The target was a Bacillota lysophospholipase of the alpha-beta hydrolase superfamily.

Target sequence: MIKKEYTYKSASGICDIKAWQFAPEGEVKAVIQMHHGMAEHTNRYRNFISAFTDKGYAIFINDMLGHGQSNDDKDLLGYFGDKDGYKNILADAKALTDIAKKEYPDKKFLIAGHSMGSLIMRCYINEYGNDFDGAVFIGTAGPTPIAKAGIPIMKVVAALKGKKHHSKFLNNISLGAYDKPFEHRTHYDWGMRDTKEVDEYVADPLCGFLFTVAGFMDLSQLTIQCNEDRWFNNVAKDKPVLLMSGDMDPVGNYGKGVKEVYQKLLDTGHKNVTLKLYPEARHEILNEINKQEVYDDLDKWIEENVL

Starting minibinder sequence: DAQEKRDNDDLAMVIRHAISVGMDLARRHRDAPILRRLKAFRRELPRIPNTAESLFRLTFKIVKAADEHGMFDAD

Here is the predicted structure of the unmutated complex.
Amino acid sequence: MIKKEYTYKSASGICDIKAWQFAPEGEVKAVIQMHHGMAEHTNRYRNFISAFTDKGYAIFINDMLGHGQSNDDKDLLGYFGDKDGYKNILADAKALTDIAKKEYPDKKFLIAGHSMGSLIMRCYINEYGNDFDGAVFIGTAGPTPIAKAGIPIMKVVAALKGKKHHSKFLNNISLGAYDKPFEHRTHYDWGMRDTKEVDEYVADPLCGFLFTVAGFMDLSQLTIQCNEDRWFNNVAKDKPVLLMSGDMDPVGNYGKGVKEVYQKLLDTGHKNVTLKLYPEARHEILNEINKQEVYDDLDKWIEENVL
Amino acid sequence: DAQEKRDNDDLAMVIRHAISVGMDLARRHRDAPILRRLKAFRRELPRIPNTAESLFRLTFKIVKAADEHGMFDAD
């Protein structure tokens, strides 16, 4: 496995973005640009990266602004700018696309994202168009009324505490119910059934941190905008889309939200849309106990629909 | 209009949820004064006009009370 590192200035001006390519020693059969979720970083993707480089894929991934190594100040973890910071994250993703396409101008190119990363890559289409050969959205969210209806609360918290305040209150409103149906062993049991992977998440100081108030506003904007009619109309109808999720994932409303996204894509005329729901799987299907099944399904889907 | 009423209904629902979250936090921190204030806000919500202005004012009261009791800063 070949590893290359990249550093480029964030569109926000806050810090530099840390990014990587992981590639096979031999021929690259396709390129995947992957984006991680909320309050995690690239290291959570080592199992996926190892499996997919072994299958012949080059993987491009950055640490999102305000996450992992794309951060110069721990007090700014979960902060992406004072206004519309989600656009900075989208621009930083576009910069990575430019790097990937320069390195592999003649290879099939997929965009992919997990959780918040899926919302980012869905909104990426609105901002930068459909310059990809396939799209994979993992652990994504459907229409979420609480995201829009919560904006007045976020504005009041910002007015009283500042936009850079790390808000346990907003975190509890947004995510606090996610662990209720599970074993109550940790605060991240909703992540996956693989307790070793849960424990690694809980132990990692760069995972599970609180977003700032502005960061929660950005998460809400991503959730809203990727589920608007405009998004469904902007997705290219002739390009393959894969939706993958666990049916016990609270982010996808236990499959219902992901089914809604799937159906709305069909209703807007997309004919190459695939939905894979994994029974009993939770949020991080790339680190679930059945992750090998997920990897094999994804590889097969790419071979059949993109290559 | 119908869309404005739906938006206000959704906001009222989120305010009820925020009060419930605040009450759970107040119980965990054993803060009886803020718990009493949050219960009062819960009783107030169905009695105010279903308008954006009234709902925003109640939101401000709730958040300000929570801030005064340190609920934003705590584990």
């Amino acid at each position: 496995m070949i590893k290359k590192e990249y550093t480029y200035k964030s569109a926000s001006g806050i810090c530099d973005i840390k990014a990587w390519q992981f590639a096979p020693e031999g021929e690259v059969k396709a390129v995947i640009q992957m984006h991680h979720g909320m309050a995690e970083h690239t290291n959570r993707y080592r199992n996926f990266i190892s499996a997919f480089t072994d299958k012949g894929y080059a993987i491009f991934i950055n640490d999102m602004l305000g996450h992992g190594q794309s951060n110069d100040d721990k007090d700014l973890l979960g902060y992406f700018g004072d206004k519309d910071g989600y656009k900075n994250i989208l621009a930083d993703a576009k910069a990575l696309t430019d790097i990937a396409k320069k390195e592999y101008p003649d290879k099939k190119f997929l965009i992919a994202g997990h959780s918040m990363g899926s919302l980012i890559m869905r909104c990426y289409i609105n901002e930068y168009g459909n310059d990809f050969d396939g799209a994979v959205f993992i652990g994504t969210a459907g229409p979420t009324p609480i995201a829009k209806a919560g904006i007045p609360i976020m504005k009041v918290v910002a007015a009283l505490k500042g936009k850079k305040h790390h808000s346990k209150f907003l975190n509890n409103i947004s995510l606090g119910a996610y662990d209720k149906p599970f074993e109550h062993r940790t605060h991240y049991d909703w992540g996956m059934r693989d307790t070793k992977e849960v424990d690694e998440y809980v132990a990692d100081p760069l995972c599970g941190f609180l977003f700032t108030v502005a960061g929660f506003m950005d998460l809400s904007q991503l959730t809203i905008q990727c589920n608007e009619d405009r998004w469904f109309n902007n997705v290219a109808k002739d390009k393959p889309v894969l939706l993958m999720s666990g049916d016990m994932d609270p982010v996808g409303n236990y499959g219902k939200g992901v089914k809604e996204v799937y159906q709305k894509l069909l209703d807007t005329g997309h004919k190459n849309v695939t939905l894979k729901l994994y029974p009993e799987a939770r949020h991080e299907i790339l680190n679930e106990i059945n992750k090998q099944e997920v990897y094999d399904d994804l590889d097969k889907w790419i071979e059949e629909n993109v290559l | 209009d119908a869309q404005e009423k739906r938006d206000n209904d959704d906001l009222a629902m989120v305010i009820r949820h925020a009060i419930s979250v605040g009450m759970d936090l107040a119980r965990r921190h054993r803060d009886a004064p803020i718990l009493r204030r949050l219960k009062a806000f819960r009783r107030e919500l169905p009695r105010i006009p279903n308008t954006a202005e009234s709902l925003f004012r109640l939101t401000f009261k709730i958040v300000k009370a929570a801030d005064e009791h340190g609920m934003f800063d705590a584990d």

Every structure and outcome described here was computed, and none was measured.

The first design made the substitution F60L in the binder's third helix and scored level with the starting sequence. F60 had rested against the target's V156 and L160, whereas the smaller leucine only grazed V156. Elsewhere, binder K64 reached target L160, and binder D75 formed a salt bridge with target K168, which may have offset the lost packing. The starting sequence remained the baseline.

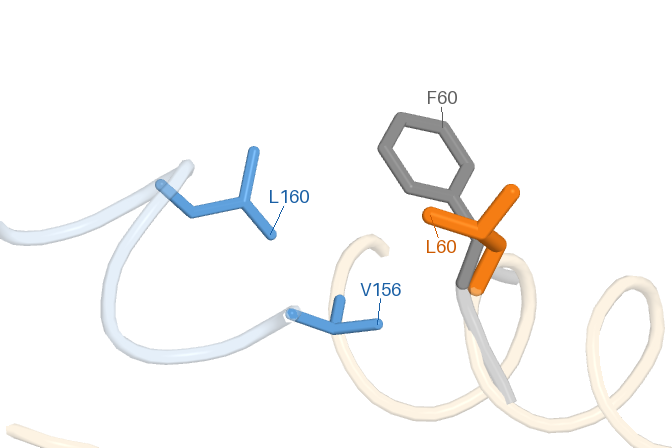
F60L is shown with the old side chain in gray, the new one in orange, and target residues V156 and L160 in blue. Dashes in these pictures mark polar contacts in a single prediction; the text counts only contacts that most of the models share.

With F72L, in the loop near the binder's C terminus, predicted affinity increased sharply. The phenylalanine had contacted target V157, K161 and F169. Leucine gave up V157, kept the others, and hydrogen-bonded through its backbone to target H165. Binder D7 also gained a salt bridge to target K148, although the third helix lost some packing. A smaller hydrophobic side chain may have let the loop settle more favorably. This design became the baseline.

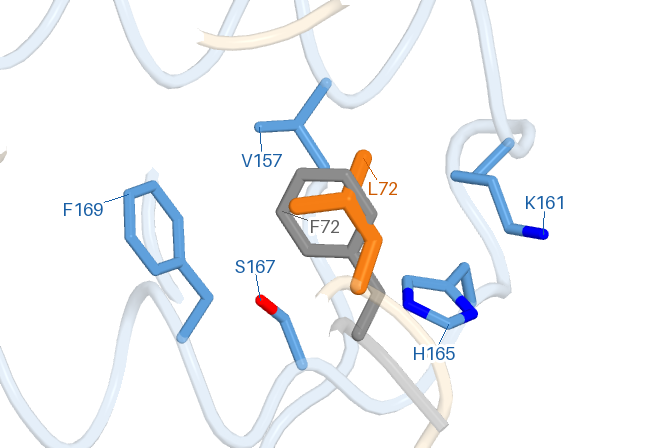
F72L is shown with target residues V157, K161, H165, S167 and F169.

V21I, in the first helix, scored below the baseline and was dropped. Valine had sat against target F169, N172 and I173, but isoleucine lost F169 despite its extra carbon. Binder H17, a helical turn away, also lost its hydrogen bond to the backbone of I173. The added bulk probably disturbed a close fit, and a new salt bridge between binder D75 and target K168 was apparently too little to compensate.

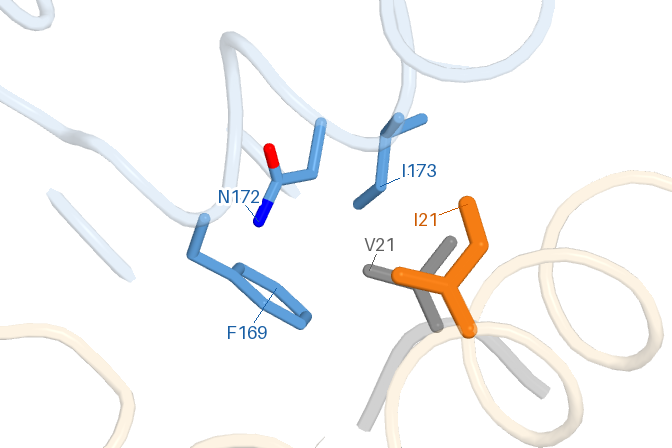
V21I is shown beside target residues F169, N172 and I173.

V21F put an aromatic ring at the same position, and the predicted effect was strongly negative. Phenylalanine kept valine's contacts with target F169 and N172 but lost I173, while binder H17 lost both its packing and its hydrogen bond with I173. Together with the isoleucine result, this suggested that a larger side chain here kept the neighboring histidine from seating properly. V21 stayed.

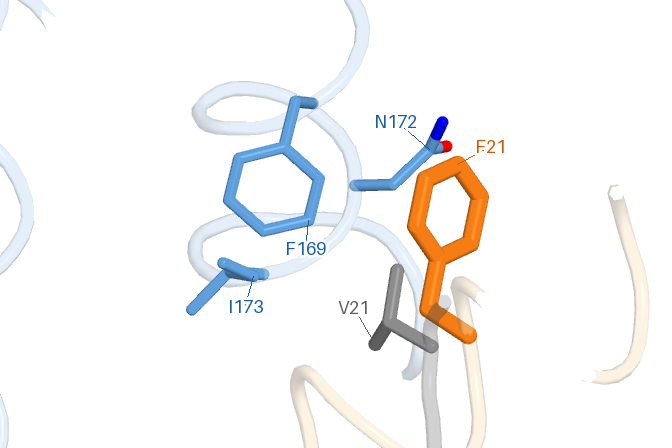
V21F is shown beside target residues F169, N172 and I173.

The design carrying F60V scored far above the baseline. In that baseline, F60 had leaned on target V156 alone. Valine only brushed that residue, and no new contact appeared to explain the gain. Leucine at this position had been neutral, but it was tested before F72L, so the difference could have reflected either the side chain or its surroundings. The baseline now carried F60V and F72L.

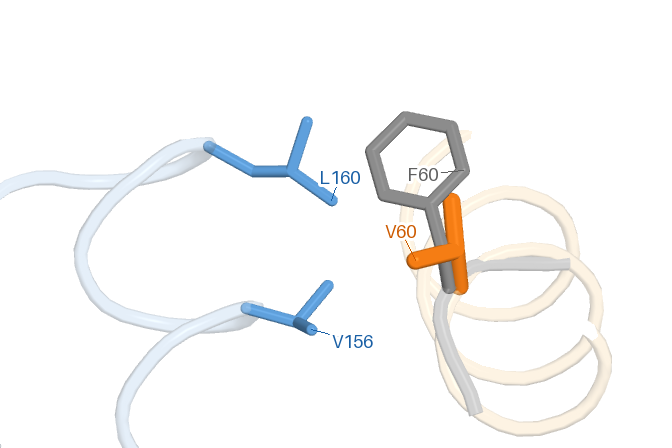
F60V is shown with target residues V156 and L160.

A74S, in the C-terminal loop, left predicted affinity essentially unchanged. Alanine had made only glancing contact with target H165, H166, K168 and L210, and serine formed a hydrogen bond to the backbone of H166. Such a bond may be worth little where both partners could otherwise bond to water. The substitution was not kept.

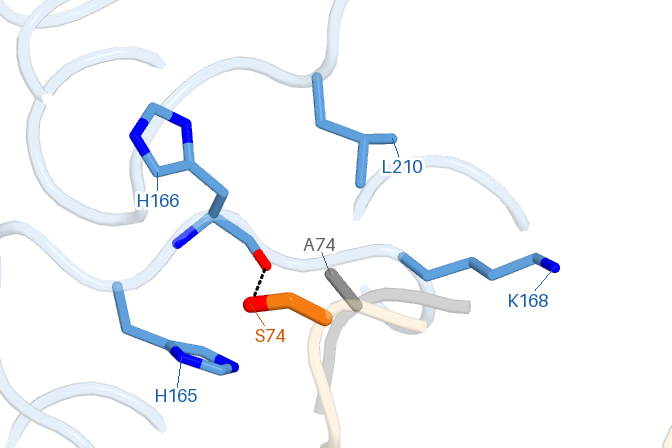
A74S is shown among target residues H165, H166, K168 and L210.

Predicted affinity decreased steeply with L72Y. Like leucine, tyrosine lay against target K161 and F169, but the backbone hydrogen bond to target H165 disappeared. So did the salt bridges from binder D7 to target K148 and from binder D73 to K161, along with the contact between binder V21 and target I173. Despite some new packing by binder V14 and T59, the large ring seemed to unsettle the wider interface. L72 was retained.

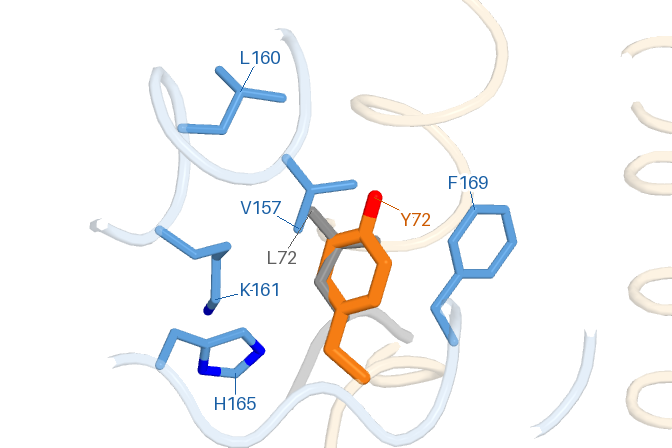
L72Y is shown with target residues V157, L160, K161, H165 and F169.

L72S placed a small polar residue there and also scored far below the baseline. Leucine's packing against target K161 and F169 and its bond to H165 gave way to backbone-to-backbone hydrogen bonds with target K168 and F169. Binder L11 and V14 gained contacts, but V21 and V63 lost some, and the D7 salt bridge broke. Backbone bonds apparently could not replace a medium-sized hydrophobic side chain, and leucine stayed.

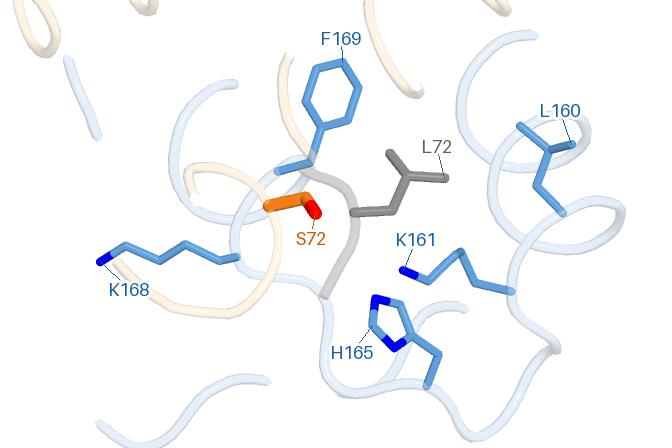
L72S is shown with target residues L160, K161, H165, K168 and F169.

D67S, in the third helix, had a large negative predicted effect. Aspartate had formed a salt bridge with target K161, whereas the shorter, uncharged serine scarcely reached L160 and K161. No other contact changed, which made the missing charge pair the likeliest cause. The baseline kept D67.

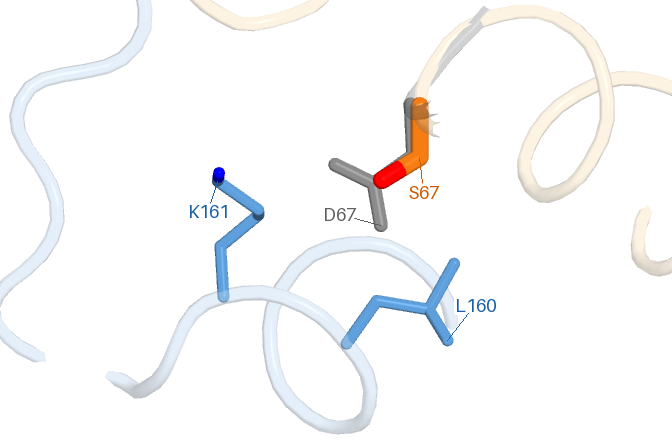
D67S is shown next to target residues L160 and K161.

With V14L, in the first helix, the design scored far below the baseline and was set aside. Valine had contacted target I146 and A149, and leucine kept both while adding I153. The contacts alone therefore did not explain the decrease. Leucine branches farther from the backbone than valine does, and its shape may have fitted this patch poorly even while touching more of it.

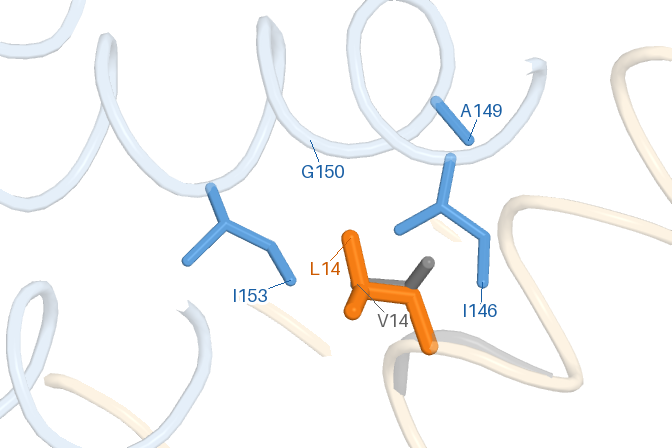
V14L is shown with target residues I146, A149, G150 and I153.

The predicted effect of F56Y, in the third helix, was neutral. Phenylalanine had covered target P152 and V156, and tyrosine held on to V156 only. An aromatic ring against that valine seemed to serve about equally well with or without a hydroxyl group. F56 remained in the baseline.

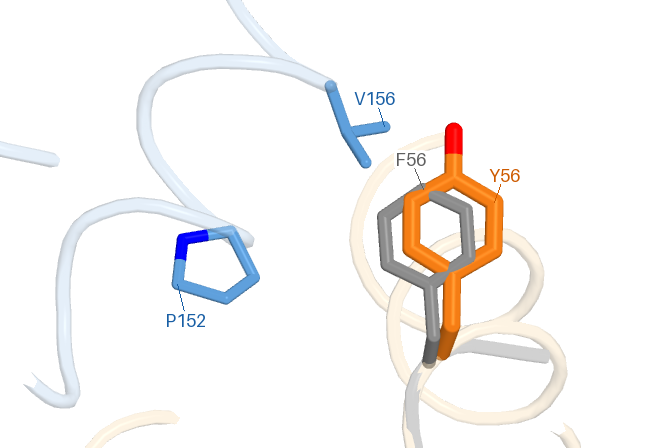
F56Y is shown beside target residues P152 and V156.

The next design combined V14L, F56M and V60I, and predicted affinity decreased greatly. Binder L14 added target G150 and I153 to valine's contacts with I146 and A149. Binder M56 kept target P152 but lost V156, against which binder I60 now sat more fully than valine had. V14L had been strongly unfavorable alone and could have accounted for the result, so the effects of the other two remained uncertain. None was carried forward.

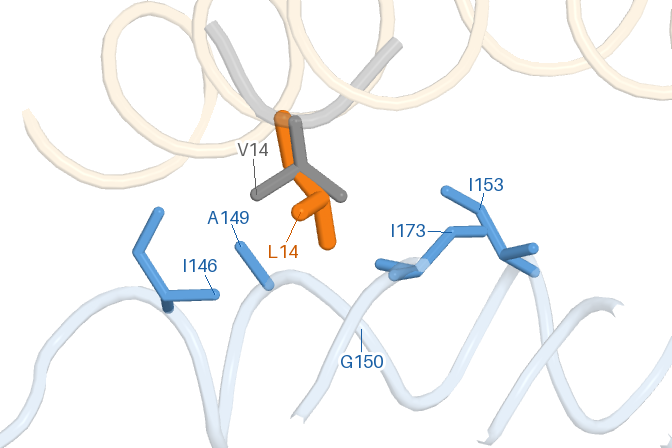
V14L is shown with target residues I146, A149, G150, I153 and I173.

V21Q scored far below the baseline. In this background valine had contacted target N172 and I173, and glutamine retained only N172. A long side chain ending in a polar amide was probably a poor partner for the hydrophobic I173. Valine, smaller than isoleucine, phenylalanine and glutamine alike, again stayed in place.

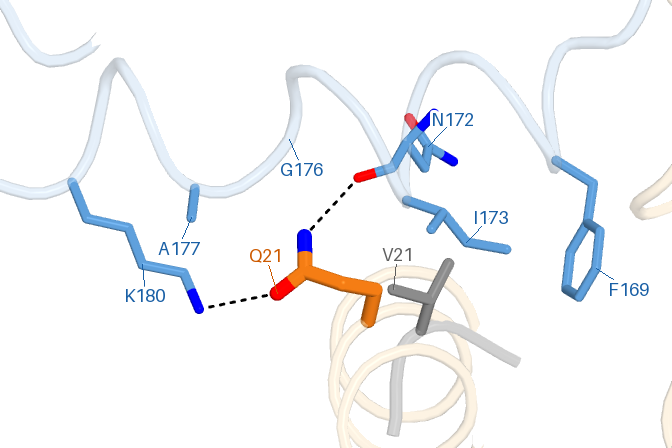
V21Q is shown with target residues F169, N172, I173, G176, A177 and K180.

R28M, farther along the first helix, made no appreciable difference to predicted affinity. Neither arginine nor methionine held a consistent contact with the target, which probably explained why removing a positive charge mattered so little here. The baseline was unchanged.

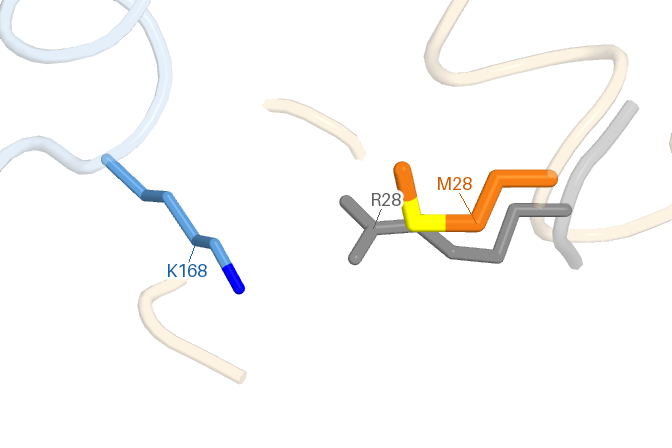
R28M is shown with target residue K168.

L11R, also in the first helix, increased predicted affinity. Leucine had rested on target P152, whereas arginine lay against A149. Arginine can pack through the hydrocarbon part of its side chain while leaving its charged tip in water, which may have suited this spot. No new salt bridge appeared, so there was no sign that charge pairing produced the gain. L11R joined F60V and F72L in the baseline.

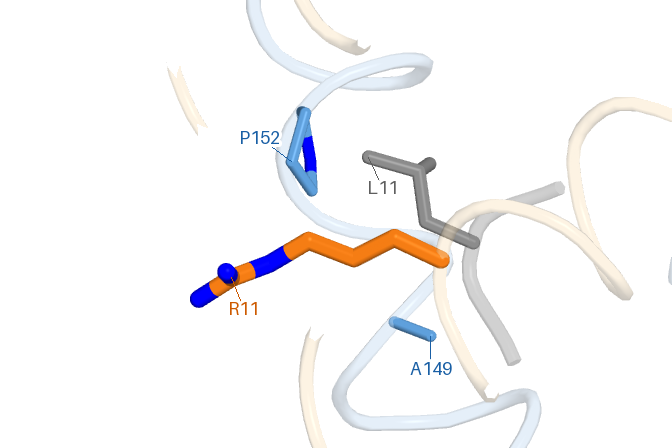
L11R is shown next to target residues A149 and P152.

P33E, in the second helix, scored about the same as the baseline. Exchanging proline for glutamate alters both backbone flexibility and charge, but neither residue made lasting contact with the target, consistent with a position outside the interface. The design was not adopted.

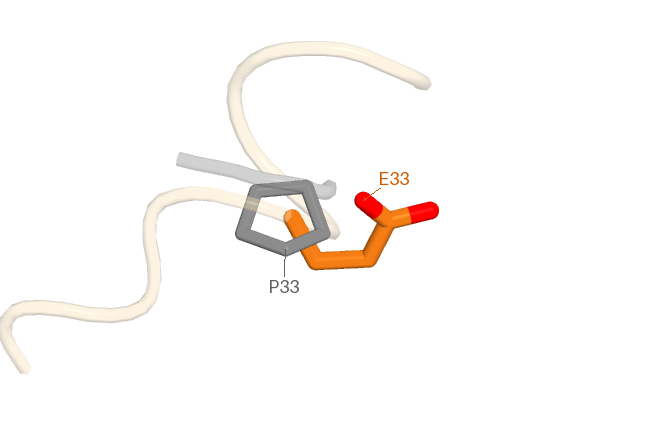
P33E is shown with no target residue near enough to be drawn.

V14M, P33E and A66L were then made together, and the predicted effect was positive. Binder M14 kept valine's contacts with target I146 and A149 and extended to G150, I153 and I173. Binder L66 reached target F169, where alanine had made no consistent contact. In the loop, L72 exchanged its backbone hydrogen bond to target H165 for one to the backbone of F169, and binder D73 gained hydrogen bonds to target H165 and K168. Binder A18 and V21 lost contact with target I173 and N172, respectively.

Because P33E had been neutral alone, V14M, A66L or both probably supplied the gain, but neither was tested separately. Flexible, unbranched methionine may have fitted where leucine had not, or A66L may have outweighed a cost at position 14. All three substitutions were kept.

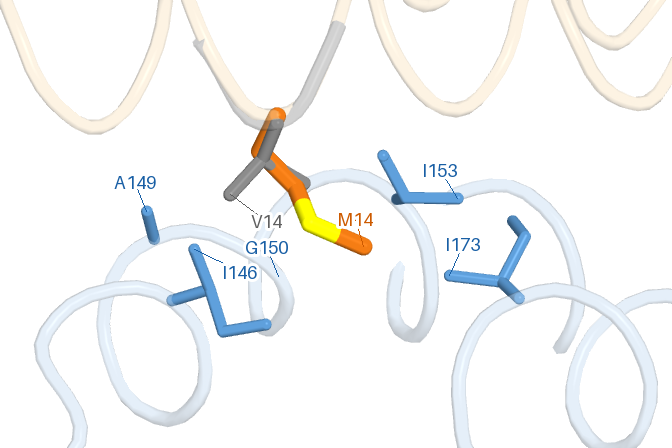
V14M is shown with target residues I146, A149, G150, I153 and I173.

That design was the best overall and scored far above the starting sequence, with a confidently predicted interface. It carried L11R, V14M, P33E, F60V, A66L and F72L.

Final sequence: DAQEKRDNDDRAMMIRHAISVGMDLARRHRDAEILRRLKAFRRELPRIPNTAESLFRLTVKIVKALDEHGMLDAD

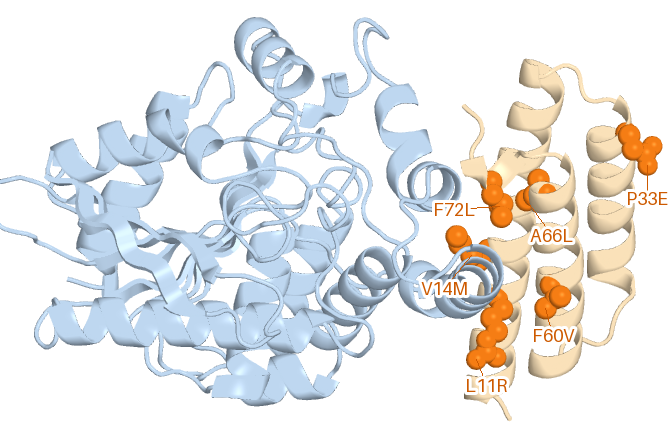
The whole final complex is shown with the target in pale blue, the binder in pale orange, and the side chains that differ from the start as orange spheres.

The predictions favored a binder that covered the target's hydrophobic helical surface with its first and third helices and C-terminal loop. On the first helix of the best design, M14 spanned the target patch around I146, A149 and I153, and arginine was preferred to leucine at position 11. Binder H17 hydrogen-bonded to the backbone of target I173, beside position 21, where a compact valine scored best. On the third helix, aromatic F56 met target P152 and V156, while binder T59, V63 and L66 covered target I153, V156, V157 and F169 between them. Valine was strongly favored over phenylalanine at position 60, as was leucine over the aromatic and small polar residues tried at position 72.

Around that core, the predictions favored acidic side chains facing the target's lysines. The evidence was clearest for binder D67 with target K161, and the best design also paired binder D73 with K161 and binder D7 with target K148. Binder positions 28, 33 and 74 were indifferent to the substitutions tried. The changes to avoid, by these predictions, were a larger or polar residue at 21, leucine at 14, an aromatic ring or serine at 72, and loss of the negative charge at 67.